The target is the addiction module toxin RelE from Collinsella.

Target sequence: MACEVLLSDTARHQRDAIILFLTEDARATQRASAFIDELDEVIARLAAYPEFYPLARDEKLARNGYRKANVAGYIVLHRHVDNRVYITNIFHERQDYARLV

Starting minibinder: MSRRMLVEYLRENGMDDIADELEKAIDSSREAPARVIVKIEEEYLDKFSEDVQSDVRMMAGALQDVLEEAQ

Co-folded model of the target and the binder:
């Protein structure tokens, strides 16, 4: 049975904000398409393989079970708890995101 | 959030000088908005709601590539 993948309210906001940011810049249209497609692929993969992606390299995040997938230069932080995967945040890879979680 | 939405947010929240600076930058070059948004993150972030703080942090992070490419 496929694992349920849930986006937090925060992650849904971040996804939408990223899409708006990328689509505003005509030179980033391909990046917006890539972000959308790759995020869909990560969600589908997590439903089938909840622990496919590695633990975050930050020690606090890893200790708390955070894993990361890279989606077009954005980091999809998630945790596998019971039979669900919670996508908690989507950050740009250049953000100092470990201190924000 | 788009860069133009940030201009509107700043104006609606009484930060007209920095809003005008950002709007002018958007019209002038690819690099100028990046510099202004980084300045906004550094100097104004604590004045914003949590969702706007998140958006500004994301934009500033993404725009570091633009600033490095311009050098």

Every structure and every effect on binding described here comes from computation, not experiment.

## Trial 1: D46->S/G61->S

Binder D46 has no steady target contact, while G61 grazes the target's H92, R94 and Q95. The variant is predicted to bind far less well than the incumbent, our starting design. It has no reliable pose, and neither serine can be blamed individually.

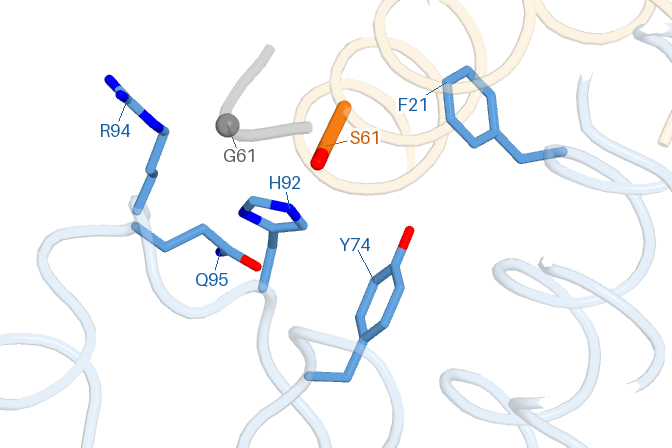
G61->S overlaid on the earlier pose near H92, R94 and Q95, with the old residue gray, the new one orange and the target blue. Each close-up shows one of several predicted models, with close polar atoms joined by dashes; a bond that most other predictions lack is treated as absent in the text.

## Trial 2: D51->S/A62->Y/L63->M

Binder D51 rests against target H13, A62 against F21 and H92, and L63 against F21. Set against the incumbent, the variant's predicted binding is much inferior. No clear placement emerges. Tyrosine may overfill alanine's space, though the other changes could also matter.

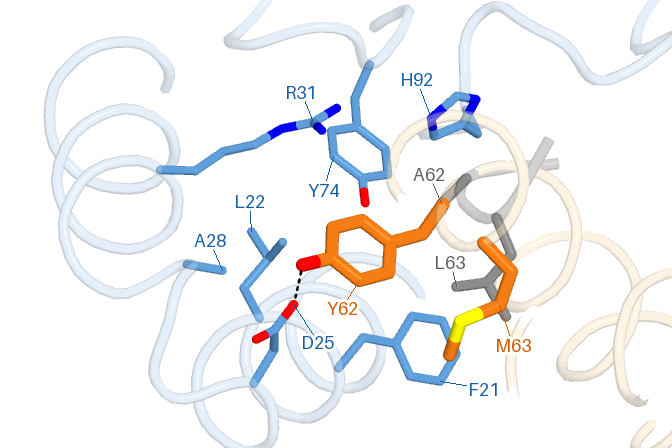
A62->Y/L63->M near target F21, Y74 and H92.

## Trial 3: R3->Q/R30->N/D51->S

Binder R3 holds target E24 through packing, a salt bridge and a backbone hydrogen bond. R30 lies against target R27, and D51 against H13. With these changes in place, predicted binding falls sharply. The pose becomes uncertain, and removing three charges at once obscures the cause.

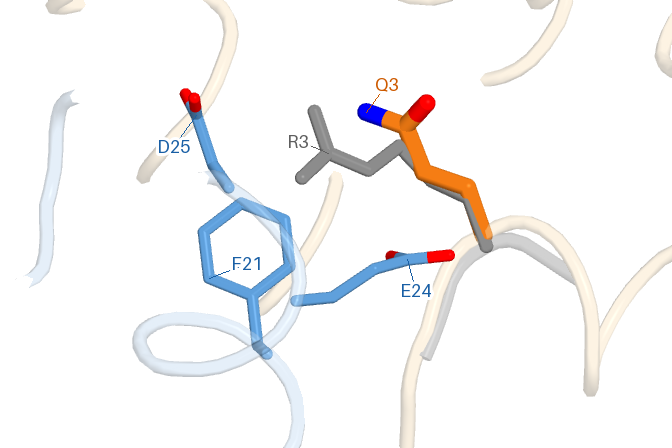
R3->Q overlaid on the earlier pose beside target F21, E24 and D25.

## Trial 4: L63->A

Binder L63 packs against the ring of target F21. Once alanine is introduced, the design becomes a weaker binder in the model. A63 has no steady contact, and neighboring A62 loses target H92. Binder R3 picks up F21, while D65 gains a hydrogen bond to H92 but nears the like-charged E93. Alanine is probably too short to replace leucine's hydrophobic contact.

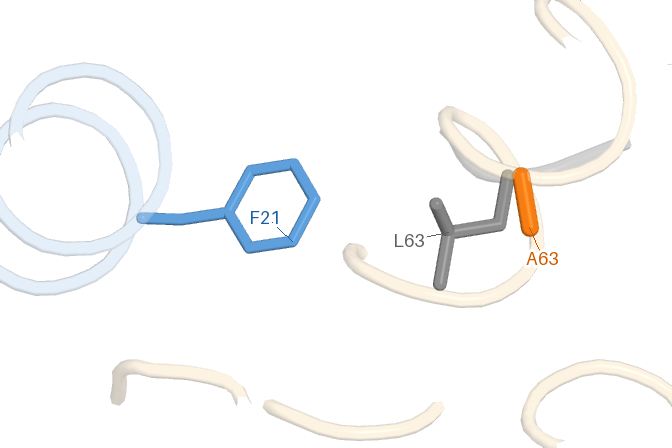
L63->A beside target F21.

## Trial 5: S2->D/R4->E

Binder S2 touches target E24, and R4 makes a backbone hydrogen bond to it. This variant is predicted to underperform the incumbent by a wide margin. It finds no dependable pose, plausibly because two new acidic side chains repel E24.

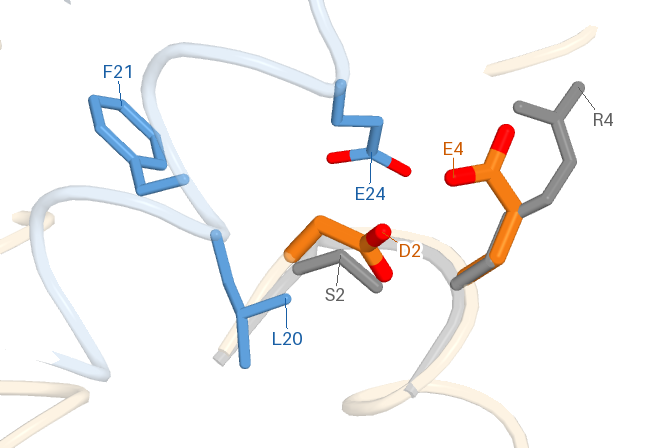
S2->D/R4->E overlaid on the earlier pose near target L20, F21 and E24.

## Trial 6: D55->H/L63->F

Binder D55 packs against and hydrogen-bonds to target H13, while L63 meets F21. Computed binding proves far inferior to the incumbent's. The complex is too uncertain to read. Histidine may spoil the hydrogen bond, or phenylalanine may crowd F21.

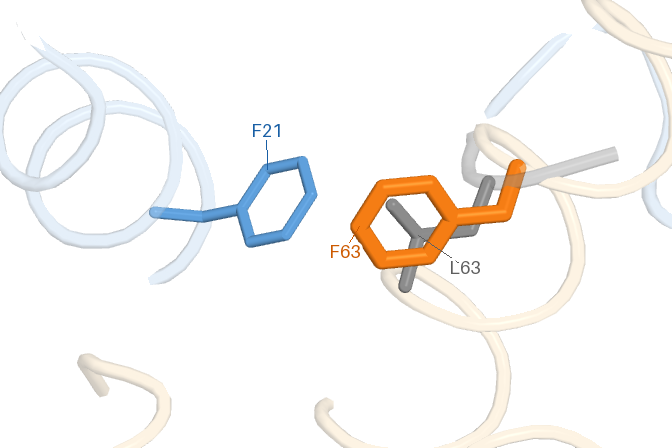
L63->F overlaid on the earlier pose beside target F21.

## Trial 7: M5->Q

Binder M5, in the first helix, leans on target L20. With glutamine in place, predicted binding rises greatly, and this variant becomes the incumbent. Q5 only brushes L20, and binder M1 loses its backbone hydrogen bond to target A17. These thinner contacts do not explain the gain.

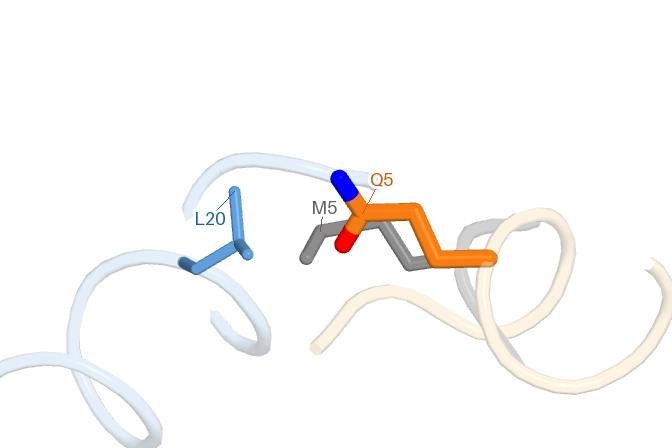
M5->Q beside target L20.

## Trial 8: D55->E/E68->L

Binder D55 hydrogen-bonds to target H13, and E68 forms a salt bridge with R94. Once both are changed, the design is expected to be a much weaker binder. No trustworthy pose remains. Leucine cannot make the salt bridge, and glutamate's extra length may suit H13 poorly.

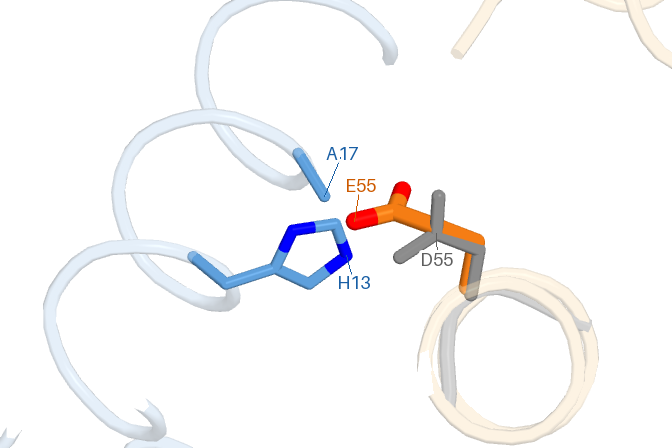
D55->E overlaid on the earlier pose near target H13 and A17.

## Trial 9: R3->M/F48->L/G61->S

Binder R3 pairs with target E24, F48 sits in a loop without steady target contact, and G61 skims H92 and R94. The variant outperforms the incumbent in predicted binding, so all three changes carry forward.

M3 gives up the salt bridge, instead touching target D25 and making a backbone hydrogen bond to it. S61 packs against H92 and R94, L48 stays off the interface, and binder R30 no longer sits close to the like-charged target R27. Serine may fill a small gap, though no change can take sole credit. Its success in this company shows that it was not inherently unsuitable in trial 1.

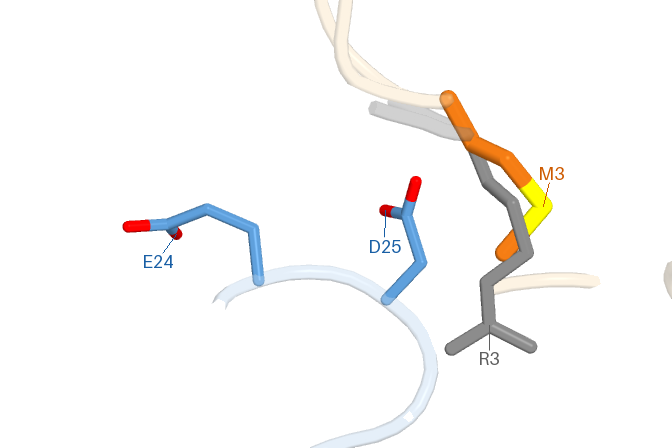
R3->M beside target E24 and D25.

## Trial 10: D55->E

Binder D55 still packs against target H13 and hydrogen-bonds to it. Compared with the incumbent, the variant's modelled binding is far inferior. One extra methylene, with no change in charge, is enough to lose a reliable pose. The contact probably depends on aspartate's exact reach, and this change alone could account for trial 8.

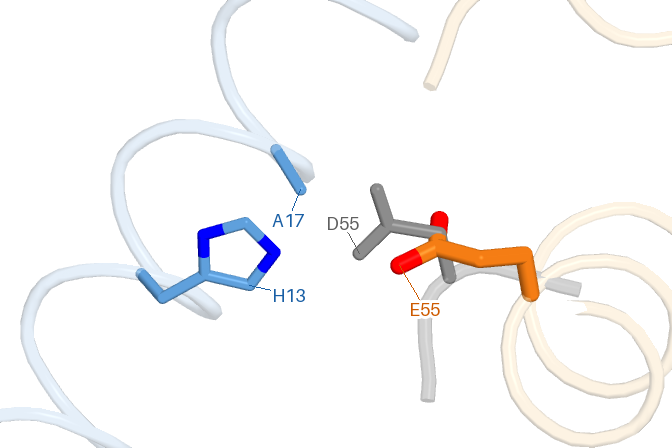
D55->E near target H13 and A17.

## Trial 11: M58->W

Binder M58 nestles among target A17, I18, F21 and Y74. With tryptophan in place, predicted binding drops steeply. The binder has no convincing placement, suggesting that this hydrophobic pocket accepts a slim, flexible chain but not a rigid double ring.

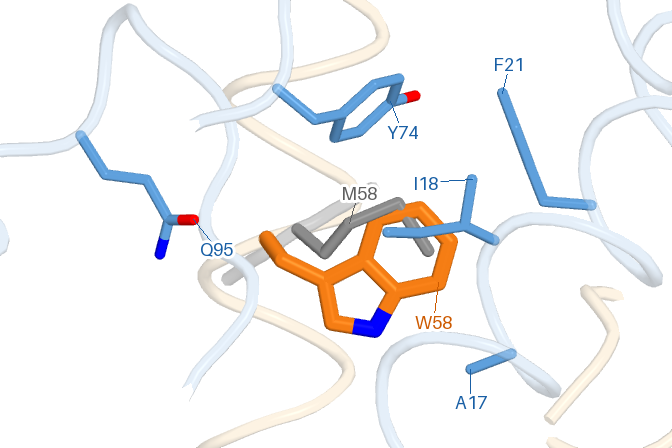
M58->W among target A17, I18, F21 and Y74.

## Trial 12: D55->F/A62->K/L63->F

Binder D55 engages target H13, A62 touches F21 and H92, and L63 also meets F21. Once these changes are introduced, the design becomes a far weaker binder in the model. Its pose is unresolved. Phenylalanine cannot keep D55's side-chain hydrogen bond, and the larger residues at 62 and 63 may crowd F21.

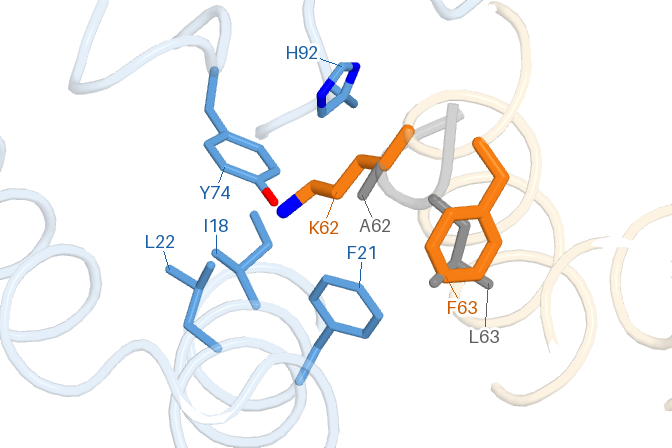
A62->K/L63->F overlaid on the earlier pose near target F21, Y74 and H92.

## Trial 13: M1->Y/P33->R

Binder M1 lightly touches target A17 and L20, while P33, in the third helix, has no steady target contact. This variant is predicted to outperform the incumbent and takes its place. Y1 packs against target H13, and R33 just reaches D25. The new aromatic contact may help, as may removing proline from a helix, but the two effects cannot be separated.

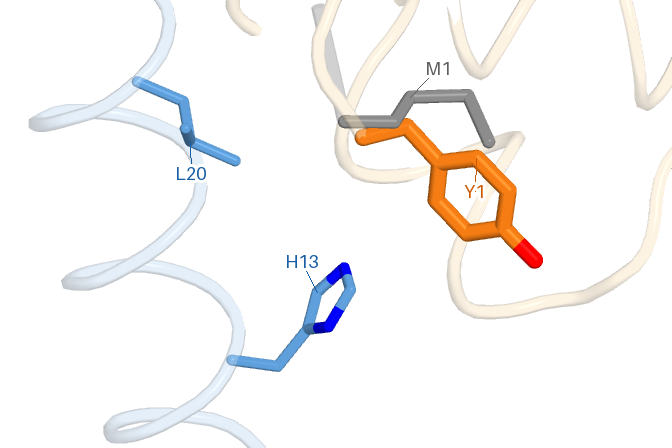
M1->Y near target H13 and L20.

## Trial 14: Q5->Y/S61->D

Binder Q5 grazes target L20, and S61 sits against H92 and R94. Next to the incumbent, computed binding is much inferior. There is no dependable pose to inspect. Aspartate might pair with R94, but it could also be too large or too near the acidic E93, and tyrosine's part is unknown.

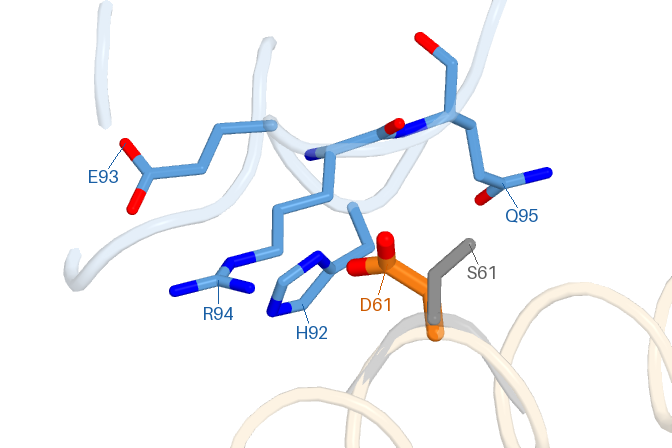
S61->D overlaid on the earlier pose near target H92, E93 and R94.

## Trial 15: S54->E/S61->Y/A62->M

Binder S54 hydrogen-bonds to target Q14, S61 touches H92 and R94, and A62 touches F21 and H92. With these changes in place, predicted binding falls a long way. No clear pose survives. All three side chains grow, which may hold the binder's helix away from the target.

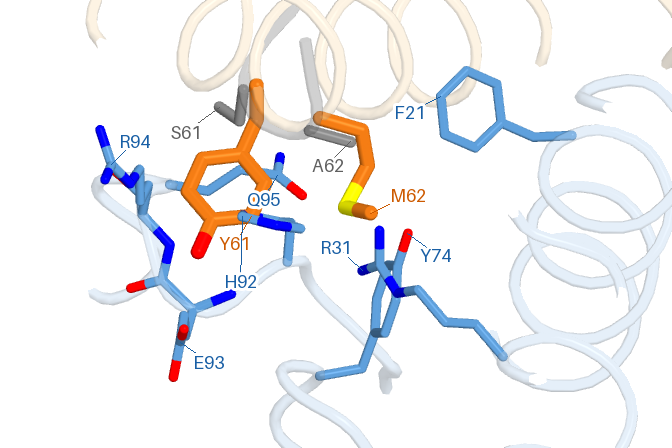
S61->Y/A62->M overlaid on the earlier pose near target F21, H92 and R94.

## Trial 16: M58->Q

Binder M58 contacts target A17, I18, F21 and Y74. Once glutamine is introduced, the design is expected to be a weaker binder. Q58 keeps I18 and Y74 and adds a hydrogen bond to Y74, but loses A17 and F21. Glutamine is close to methionine in size, so the pocket seems to need nonpolar character as well as fit.

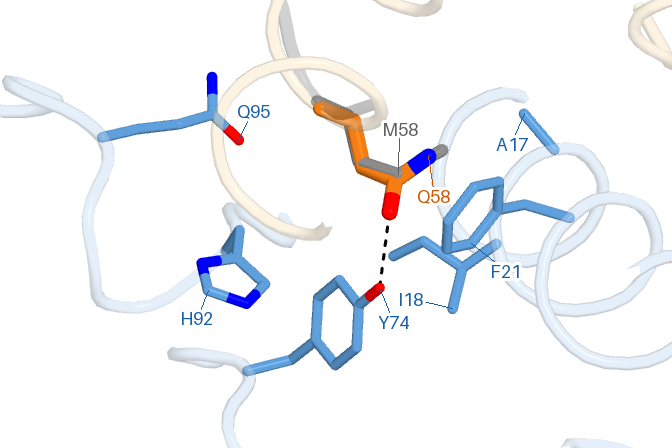
M58->Q among target A17, I18, F21 and Y74.

## Trial 17: Y1->R/D51->F/R57->Y

Binder Y1 and D51 both lie against target H13, and R57 against L100. The variant is predicted to fall far short of the incumbent in binding. Its placement is uncertain. Replacing two of H13's partners may be responsible, but R57->Y cannot be ruled out.

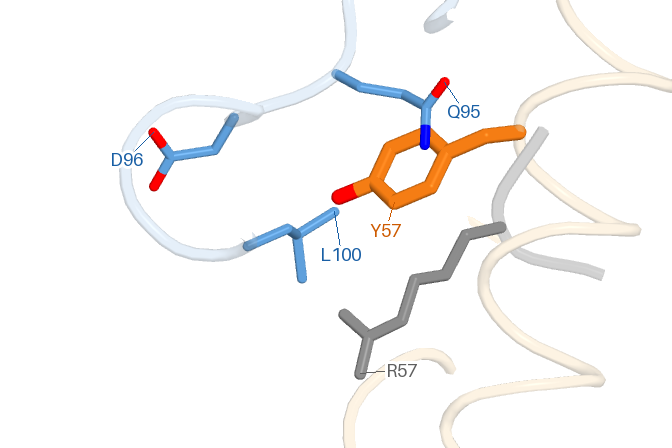
R57->Y near target Q95, D96 and L100.

## Trial 18: R30->Q/Q64->E

Binder R30 now forms a salt bridge with target D25, though it is again near the like-charged R27. Q64 rests against target R94. Set against the incumbent, predicted binding is far inferior. No reliable pose appears. Losing the salt bridge may hurt, and E64 may concentrate too much negative charge beside binder D65 and E68.

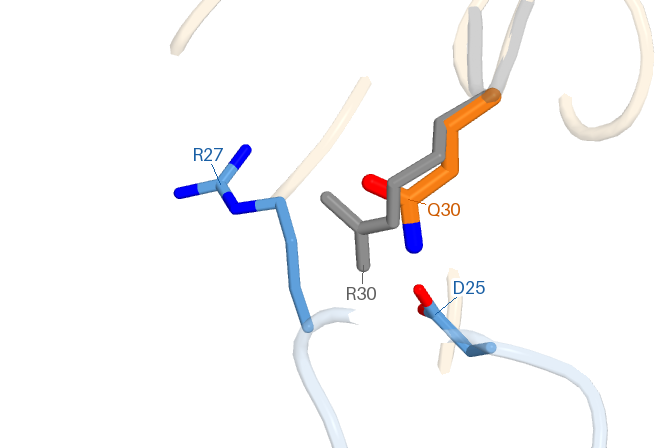
R30->Q overlaid on the earlier pose near target D25 and R27.

## What the target wants

The best design comes from trial 13 and carries M1->Y/R3->M/M5->Q/P33->R/F48->L/G61->S. It has a confidently modelled interface and is predicted to bind far better than the starting design.

Final sequence: YSMRQLVEYLRENGMDDIADELEKAIDSSREARARVIVKIEEEYLDKLSEDVQSDVRMMASALQDVLEEAQ

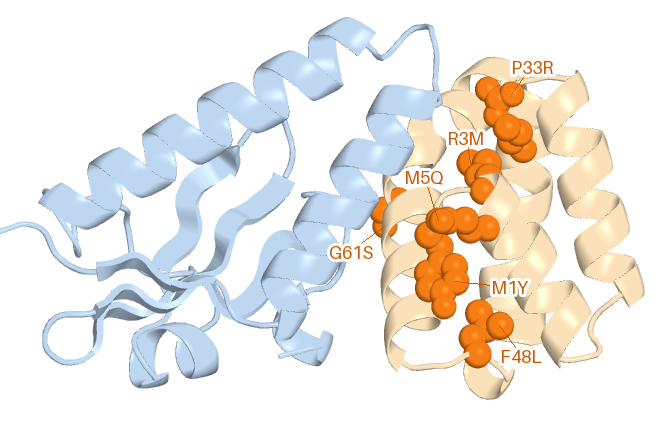
The final complex, with the target pale blue, the binder pale orange and the changed side chains as orange spheres.

The predictions favor a snug hydrophobic core on the binder's fourth helix. M58 fills the pocket formed by target A17, I18, F21 and Y74, while M59, A62 and L63 surround F21. Keep position 58 flexible and nonpolar, and keep leucine's reach at 63. Positions 61 and 62 appear to need small residues, although larger ones were tried only alongside other changes.

Polar contacts flank this core. At one end, binder D55 hydrogen-bonds to target H13, where even glutamate is a poor substitute, with D51 alongside and S54 bonding to Q14. At the other, binder D65 and E68 form salt bridges with target R94. Binder R30 also pairs with target D25.

The predicted gains come largely from the interface's edges. Glutamine at binder position 5 is the only individually isolated gain. Y1 against target H13 and M3 against F21, with its backbone bonded to E24 in the final model, each arrived with other changes. The predictions argue against acidic residues near target E24, extra bulk in the core, and trading hydrophobic packing for a hydrogen bond.